A tyrosine on one of the target's helices sits in the middle of this site, with a tryptophan, an isoleucine and a phenylalanine of the starting binder gathered around it. The target is the UPF0262 protein GC208_03205 from Alphaproteobacteria, and the binder is a 75-residue, three-helix minibinder. All structures and outcomes here are a model's predictions, plausible but untested by experiment.

Target: MSETHCIASIELAGFNAAGEGQADHERRVAVSDLLDSNYFAPEDAPEGPYDVRMAIEDGRLIIDVRNLDGESLKAHVFSMGPFRGVYKDYFMICDSYHEAVRDASLAQIEAIDMGRRGVHNEGSELLRERLKGKIDVDFETARRLFTLIGALHRRAVA

Starting binder: MSEIEGVYRTIELLLQKYSPSYVFRVMRDWHIEGIFRLRDDEAELLFEFLEILQKYPKEEAKKRIEEKLEEFLRQ

Co-folded model of the target and the binder:
């Protein structure tokens, strides 16, 4: 793990407020896994580590990169448009697990897992490509961010 | 069927064909990606299942996971 090119903390808009209880354990697991090891290197910014805040507003992903003193270093804005198809496919696969698990065969579970891996990897590669030139991330970091952005996206369309 | 019972069934099915280490990786990935919608106590039990998958060969892992689930359900 790079000590200067990493996310030290991450906050997702709408999931908790500072000083209040937090009930979303699934997002906490994904956040914990991201923070354990990641590579996150914003271009043309002071060295990290960083506090990151992410939100989706009006169909746009906002990634606000801050230093540990809380000062915003750069806020990046990306259209969610390119991601809508891959998230739709991904959520459909996740939902199919819940619909099938009671009666699923091994083959059906294998198909769900293969489909999940394919779509998640596709979305992660798309994210890494869209960040290129603005924020350099390794593939594993892109995978974690794709998951967290998915949680934001799901809430935004609810 | 509860969410953790669904997790158990998925592990059981995968163990019919795959090694405990492979099943560990699949279940961990699904958990991290938020596919399971587990309560806190269920998530703690899943971590116990994952530890068992890392430590024991297939038949022992199956036995221990089933015992942990049965213990959990009796509460």
């Amino acid at each position: 793990m790079s000590e200067t090119h990493c996310i030290a903390s991450i906050e997702l808009a709408g999931f908790n407020a500072a000083g209040e209880g937090q009930a979303d354990h699934e997002r906490r697991v994904a956040v914990s896994d991201l923070l354990d090891s990641n590579y996150f290197a914003p271009e043309d910014a002071p060295e990290g580590p960083y506090d990151v805040r992410m939100a989706i507003e009006d169909g746009r992903l906002i990634i606000d990169v801050r230093n540990l003193d809380g000062e915003s270093l750069k806020a990046h804005v990306f259209s969610m448009g390119p991601f809508r198809g891959v998230y739709k496919d991904y959520f459909m696969i996740c939902d199919s697990y819940h619909e099938a698990v009671r009666d699923a065969s091994l083959a059906q579970i294998e198909a769900i897992d293969m489909g999940r891996r394919g779509v998640h990897n596709e979305g992660s590669e798309l994210l890494r490509e869209r960040l290129k030139g603005k924020i350099d991330v390794d593939f594993e970091t892109a995978r974690r961010l794709f998951t967290l952005i998915g949680a934001l996206h799901r809430r935004a369309v609810a | 069927m509860s969410e953790i019972e669904g997790v158990y069934r998925t592990i059981e099915l995968l163990l019919q064909k795959y090694s405990p280490s492979y099943v560990f990786r699949v279940m961990r990935d699904w958990h991290i990606e938020g596919i399971f919608r587990l309560r806190d106590d269920e998530a703690e039990l899943l971590f116990e299942f994952l530890e068992i998958l890392q430590k024991y060969p297939k038949e022992e892992a199956k036995k221990r996971i089933e015992e942990k689930l049965e213990e959990f359900l009796r509460q």

Each design edits the parent, meaning the best binder so far. Residues numbered above 75 always belong to the target.

## Design 1: V7I

Val7, on the binder's first helix, only grazes target Tyr97. V7I is predicted to be tolerated, without gain, and the parent stays. Isoleucine makes equally little contact, so its extra carbon probably has little to bury against.

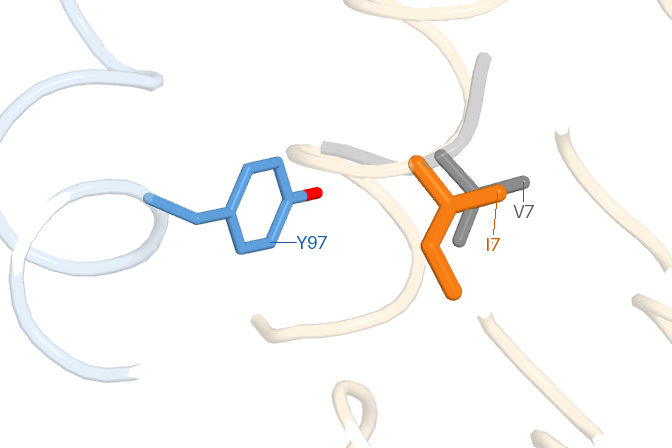
V7I beside target Tyr97, with the old side chain gray, the new one orange and target residues blue. The close-ups each come from a single predicted structure, whose polar contacts are dashed; the description keeps to bonds found in a majority of the models.

## Design 2: Y18I

The binder's loop residue Tyr18 lies against target Glu110 and hydrogen-bonds to it. Y18I is predicted to diminish binding. Isoleucine keeps no lasting contact, probably because it lacks both the ring's reach and the hydroxyl.

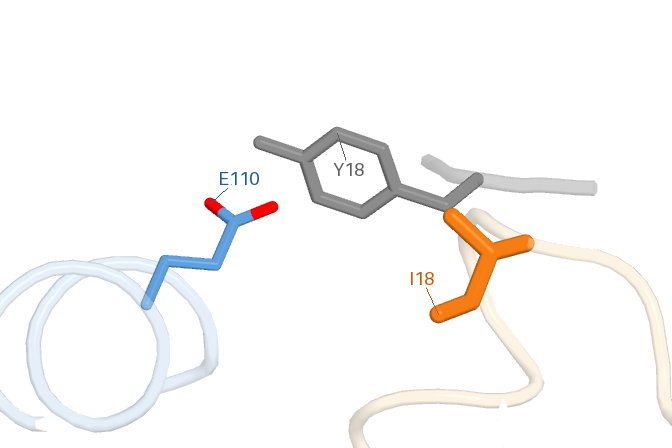
Y18I beside target Glu110.

## Design 3: L13F

Leu13, on the binder's first helix, brushes target Ala104, Ser105, Leu106 and Ile109. L13F is inferior by the score. The ring settles on Ala104 and Leu106, but binder Arg9 loses its hydrogen bonds to the backbone of Val101 and Arg102, which may outweigh the added packing.

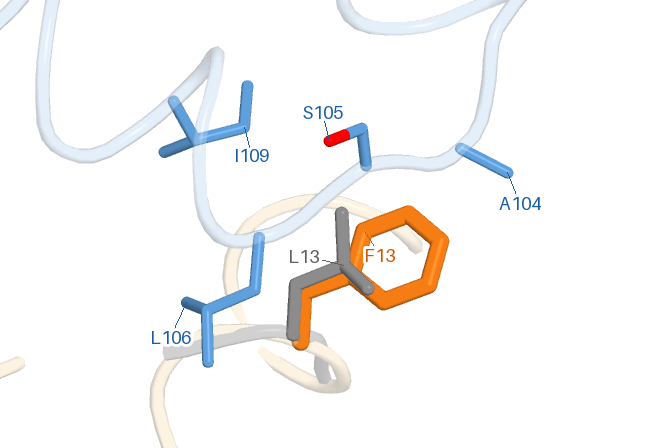
L13F with target Ala104, Ser105, Leu106 and Ile109.

## Design 4: I35M

Ile35, in the loop after the binder's second helix, rests against target Cys94, Tyr97 and Arg116, its backbone bonded to His98. I35M is predicted to stabilize the complex and is carried forward. Methionine keeps the same partners, while binder Glu33 gains a salt bridge to Arg144 and binder Ile32 reaches target Val29. A flexible, unbranched chain may let this region seat more comfortably.

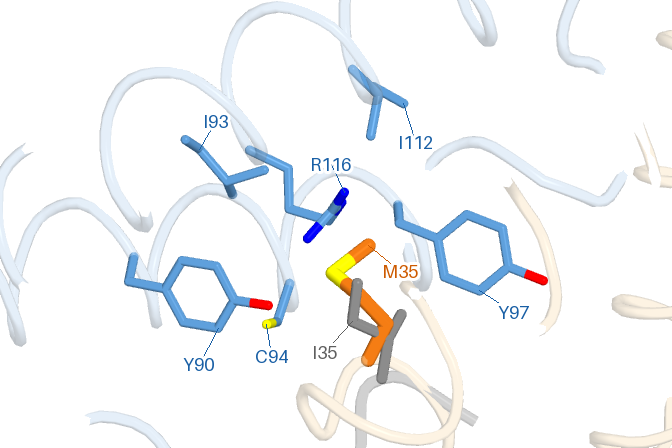
I35M among target Tyr90, Cys94, Tyr97 and Arg116.

## Design 5: E3D

Near the binder's N-terminus, Glu3 hydrogen-bonds to target His98. Predicted binding is essentially unchanged by E3D, which is not kept. The shorter acid loses the bond, suggesting that it contributes little.

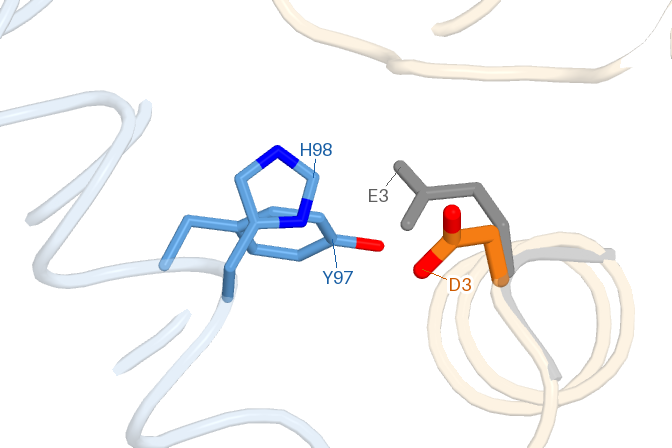
E3D near target Tyr97 and His98.

## Design 6: R28Y, E33A, A43H

On the binder's second helix, Arg28 pairs with target Asp33, while Glu33 forms salt bridges with Arg116, Arg143 and Arg144 and touches His120. Ala43, on its third helix, meets target His25. Together the edits are predicted to be damaging. Binder His43 keeps its partner, but Tyr28 hardly reaches the target and Ala33 retains only a backbone bond to Tyr90. Lost charge pairing is the likely cost.

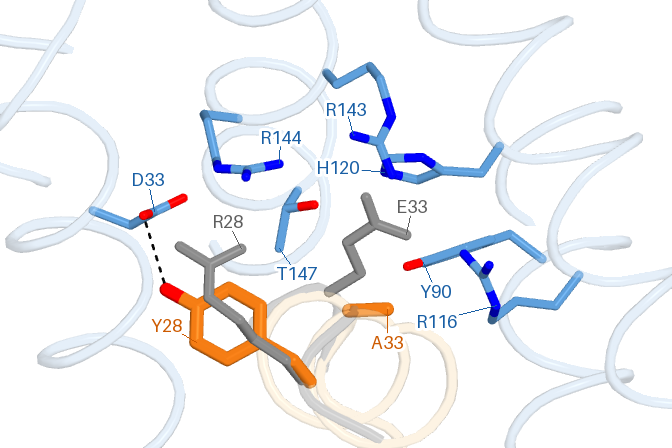
E33A and R28Y with target Asp33, Tyr90, Arg116, Arg143 and Arg144.

## Design 7: I32Q

Ile32, on the binder's second helix, nestles against target Val29, Ala30, Asp33 and Arg144. I32Q is predicted to destabilize the complex. Glutamine hydrogen-bonds to Arg144 but leaves target Val29 and Ala30, a nonpolar patch that probably prefers hydrocarbon to an amide.

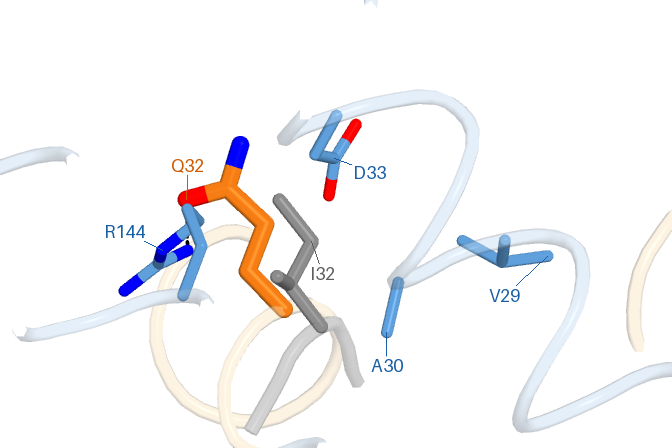
I32Q with target Val29, Ala30, Asp33 and Arg144.

## Design 8: G6A, E33V, A43L

Binder Gly6, on the first helix, bonds through its backbone to Tyr97; binder Glu33 engages the arginine cluster, and binder Ala43 touches target His25. This design is far inferior by the score. Of the new residues, Ala6 meets Val101, Leu43 stays on target His25 and Val33 contacts only Tyr90. Leaving the arginines without their acid probably hurts, though the other edits may share the blame.

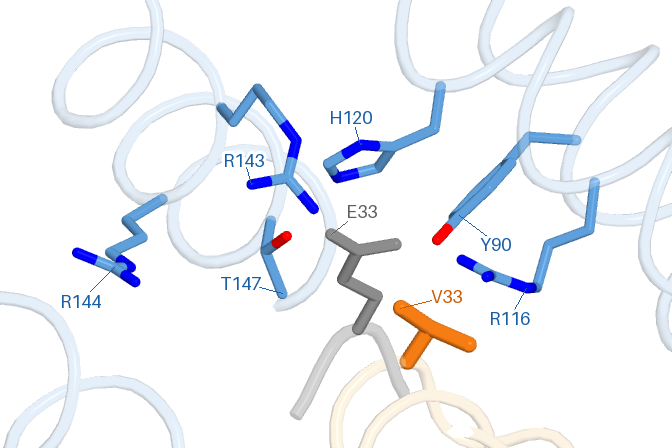
E33V with target Tyr90, Arg116, Arg143 and Arg144.

## Design 9: E33L, D40K, A43D

These edits replace the binder's arginine-facing Glu33 and two third-helix residues: Asp40, paired with target Arg28, and Ala43, against target His25. They are predicted to diminish binding sharply. Binder Leu33 lies against Tyr90, Arg116, His120 and Thr147, while the other two make little or no contact. Nonpolar packing apparently cannot repay the lost salt bridges.

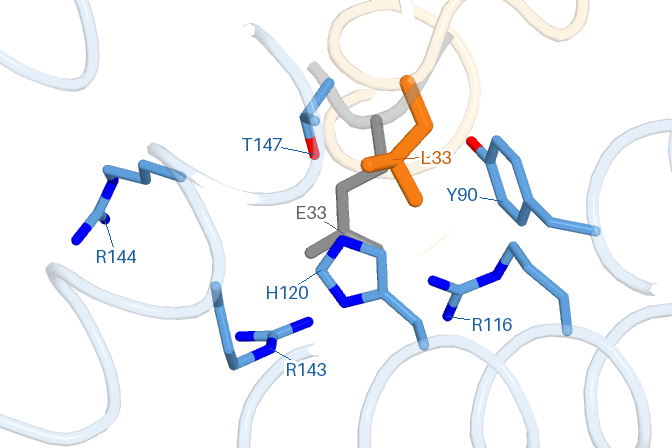
E33L with target Tyr90, Arg116, His120 and Thr147.

## Design 10: T10V, H31F, R37K

Thr10, on the binder's first helix, hydrogen-bonds to Tyr97, and His31, on its second, touches target Val29. Its loop residue Arg37 contacts target Glu26 and His98 and pairs with Asp95. The combination is predicted to boost binding and becomes the parent.

Binder Val10 now presses on Tyr97 and Ile109, Phe31 spreads across target Gln22, His25 and Glu26, and Lys37 merely skims target Gln22. Broader packing plausibly outweighs the lost salt bridge, but this design alone cannot apportion the credit.

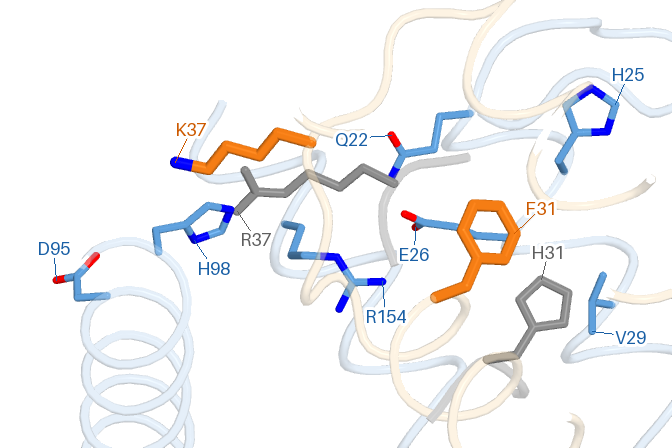
H31F and R37K with target Gln22, His25, Glu26, Val29 and Asp95.

## Design 11: V10E, Y18R, L38M

In the parent, Val10 touches Tyr97 and Ile109, Tyr18 bonds to Glu110, and the loop backbone at Leu38 bonds to target Gln22. The edits are predicted to be severely damaging. Binder Arg18 forms a salt bridge with Glu110, but Met38 loses contact. Binder Glu10 bonds to Tyr97 while placing a charge against nonpolar Val101 and Ile109, probably at a high cost in shed water.

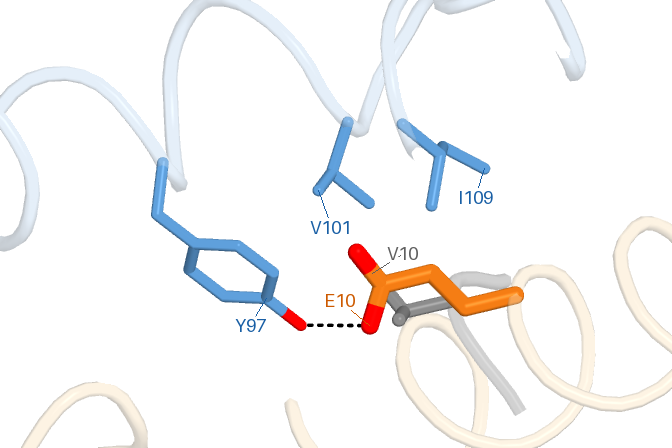
V10E with target Tyr97, Val101 and Ile109.

## Design 12: R9Q, L13Y, D40S

Binder Arg9 hydrogen-bonds to the backbone of Val101, Arg102 and Ala104, and its helix neighbor Leu13 rests on Ser105 and Leu106. Binder Asp40 brushes target Glu20, Gly21 and Gln22. By the score, the result is much inferior. Tyrosine adds contact with Ile109, serine finds no stable partner, and glutamine loses the backbone bonds. Arginine suits the exposed carbonyls at a helix end, so its removal is a likely contributor.

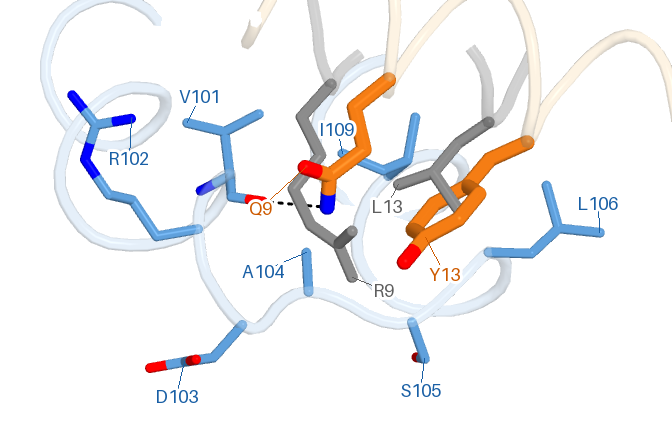
L13Y and R9Q with target Val101, Arg102, Ala104, Leu106 and Ile109.

## Design 13: G6A, D29E, F47L

Binder Gly6 lightly touches Tyr97 and Val101, and binder Asp29 scarcely reaches Arg116 and Arg143. Phe47, on the binder's third helix, covers target His25 and Val29. The set is predicted to be tolerated, leaving the parent in place. Alanine meets Val101 and the longer acid pairs with both arginines, while leucine gives up target Val29. Gains and losses may cancel.

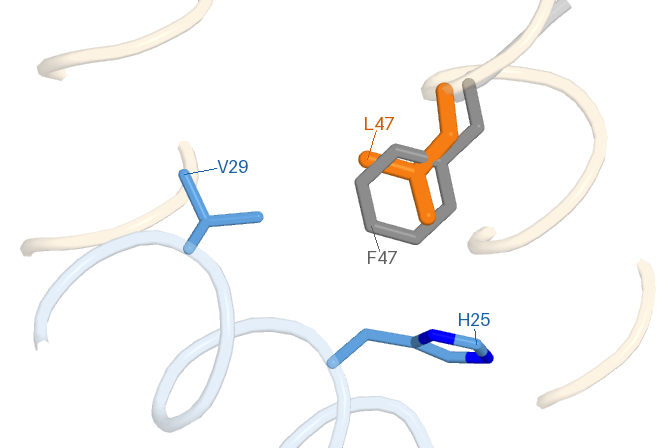
F47L with target His25 and Val29.

## Design 14: L13Q, L14Y, F31Y

The binder's Leu13 and Leu14 cover Ser105, Leu106 and Ile109, and its Phe31 lies across target Gln22, His25 and Glu26. Changing all three is predicted to destabilize the complex greatly. The tyrosines at 14 and 31 gain hydrogen bonds to target Asp113 and His25, respectively, but glutamine makes only faint contact and binder Val10 comes off Tyr97. Poorer seating of the first helix may be responsible.

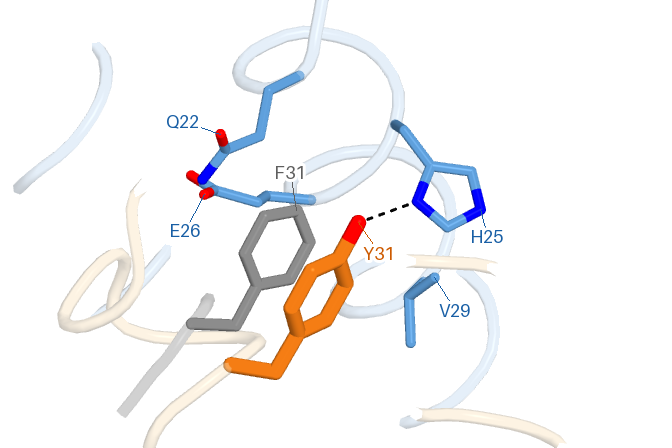
F31Y with target Gln22, His25, Glu26 and Val29.

## Design 15: F31H

This edit restores the starting histidine where binder Phe31 meets target Gln22, His25 and Glu26. The reversion is predicted to diminish binding. Histidine falls back onto target Val29, and binder Trp30 loses Ile109. As a lone edit, it supports a role for phenylalanine in design 10's gain, probably through wider packing.

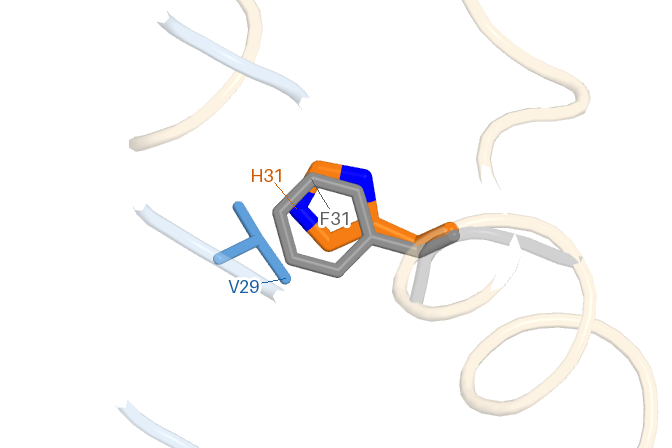
F31H near target Val29, with the old binder laid onto the new pose.

## Design 16: F31V, L38F, D40E

The binder's Phe31 ring, Leu38 backbone and, faintly, Asp40 all meet the target around its Gln22. This design is inferior by the score. Valine reaches only target Val29, and binder Phe38 loses the backbone bond, although glutamate pairs with target Arg28. Valine is probably too short to replace the ring.

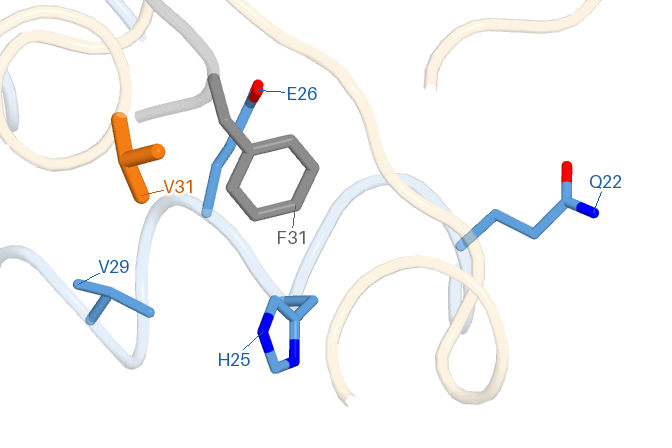
F31V with target Gln22, His25, Glu26 and Val29.

## Design 17: V10T, R28Y, D40E

Binder Val10 contacts Tyr97 and Ile109, and binder Asp40 is barely engaged. Binder Arg28 touches target Val29 and pairs with target Asp33, close to the like charge of Arg144. The edits are predicted to be neutral and are not kept.

Threonine bonds to Tyr97 while still touching Ile109, tyrosine hydrogen-bonds to target Asp33, and glutamate engages target His25 and Arg28. These contacts appear to be a fair exchange for the old ones.

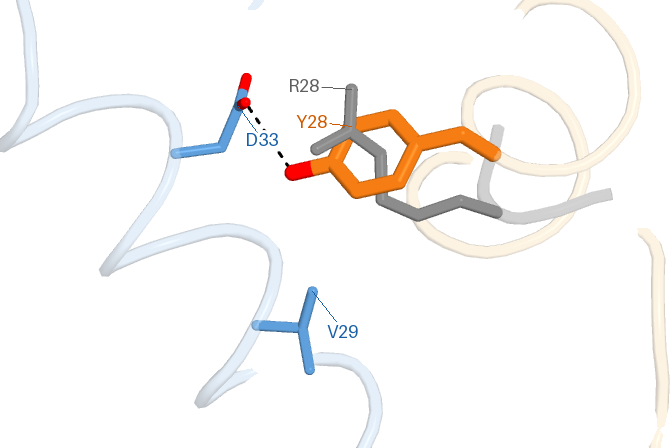
R28Y with target Val29 and Asp33.

## Design 18: E3A, F31L, F47L

Binder Glu3 bonds to His98, while the binder's Phe31 and Phe47 both lean on target His25 and its neighbors. The edits are predicted to be highly damaging. Alanine loses contact, and both leucines only graze the target. Since F47L is tolerated in design 13, the likelier cause is losing the ring at 31, or both rings together.

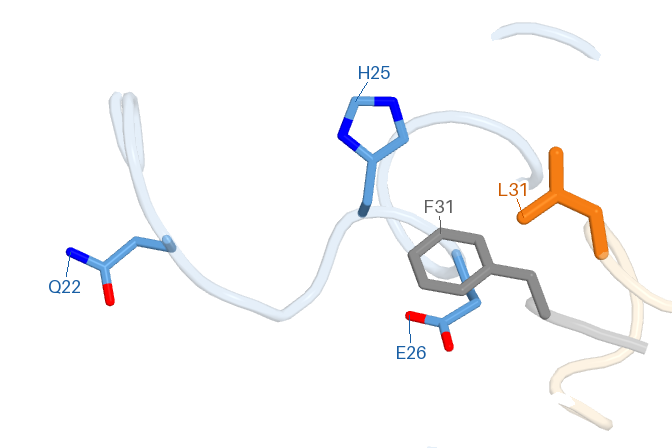
F31L with target Gln22, His25 and Glu26.

## What the target wants

The best binder is design 10, carrying T10V, H31F, I35M and R37K. It is far superior to the start by the score, and its interface is predicted with confidence.

Final binder: MSEIEGVYRVIELLLQKYSPSYVFRVMRDWFIEGMFKLRDDEAELLFEFLEILQKYPKEEAKKRIEEKLEEFLRQ

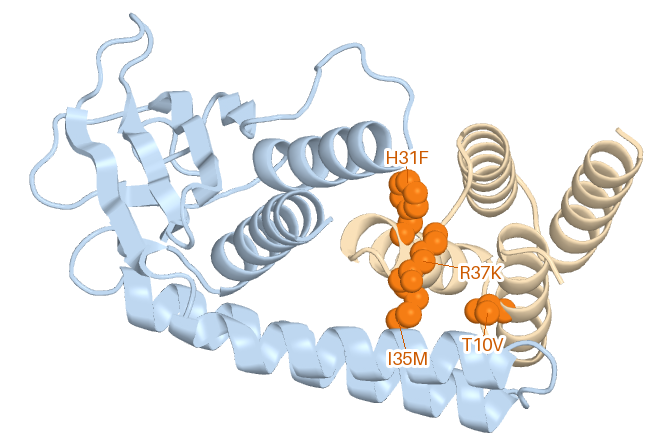
The final complex, with the target pale blue, the binder pale orange and side chains that differ from the start as orange spheres.

The predictions favor a nonpolar core around target Tyr97, built from binder Val10, Trp30, Met35 and Phe36. Methionine at 35 has direct support, as does phenylalanine at 31 against target His25 and its neighbors. Binder Trp30 and Phe36 are never edited, so their importance is inferred from contacts alone. Position 32 does better with isoleucine than glutamine, and position 10 appears to accept valine or threonine.

Around that core, the predictions favor keeping the binder's polar anchors: Glu33 facing the arginines around Arg116, Arg9 on the backbone from Val101 to Ala104, and Tyr18 on Glu110. The evidence for the first two comes mainly from combined edits. Binder positions 3 and 7 tolerate conservative changes.

The edits to avoid, by these predictions, are an uncharged residue at 33, an acid at 10, an aromatic ring at 13, and a smaller or more polar side chain at 31. A new hydrogen bond or salt bridge seldom seems to repay disturbing an existing anchor.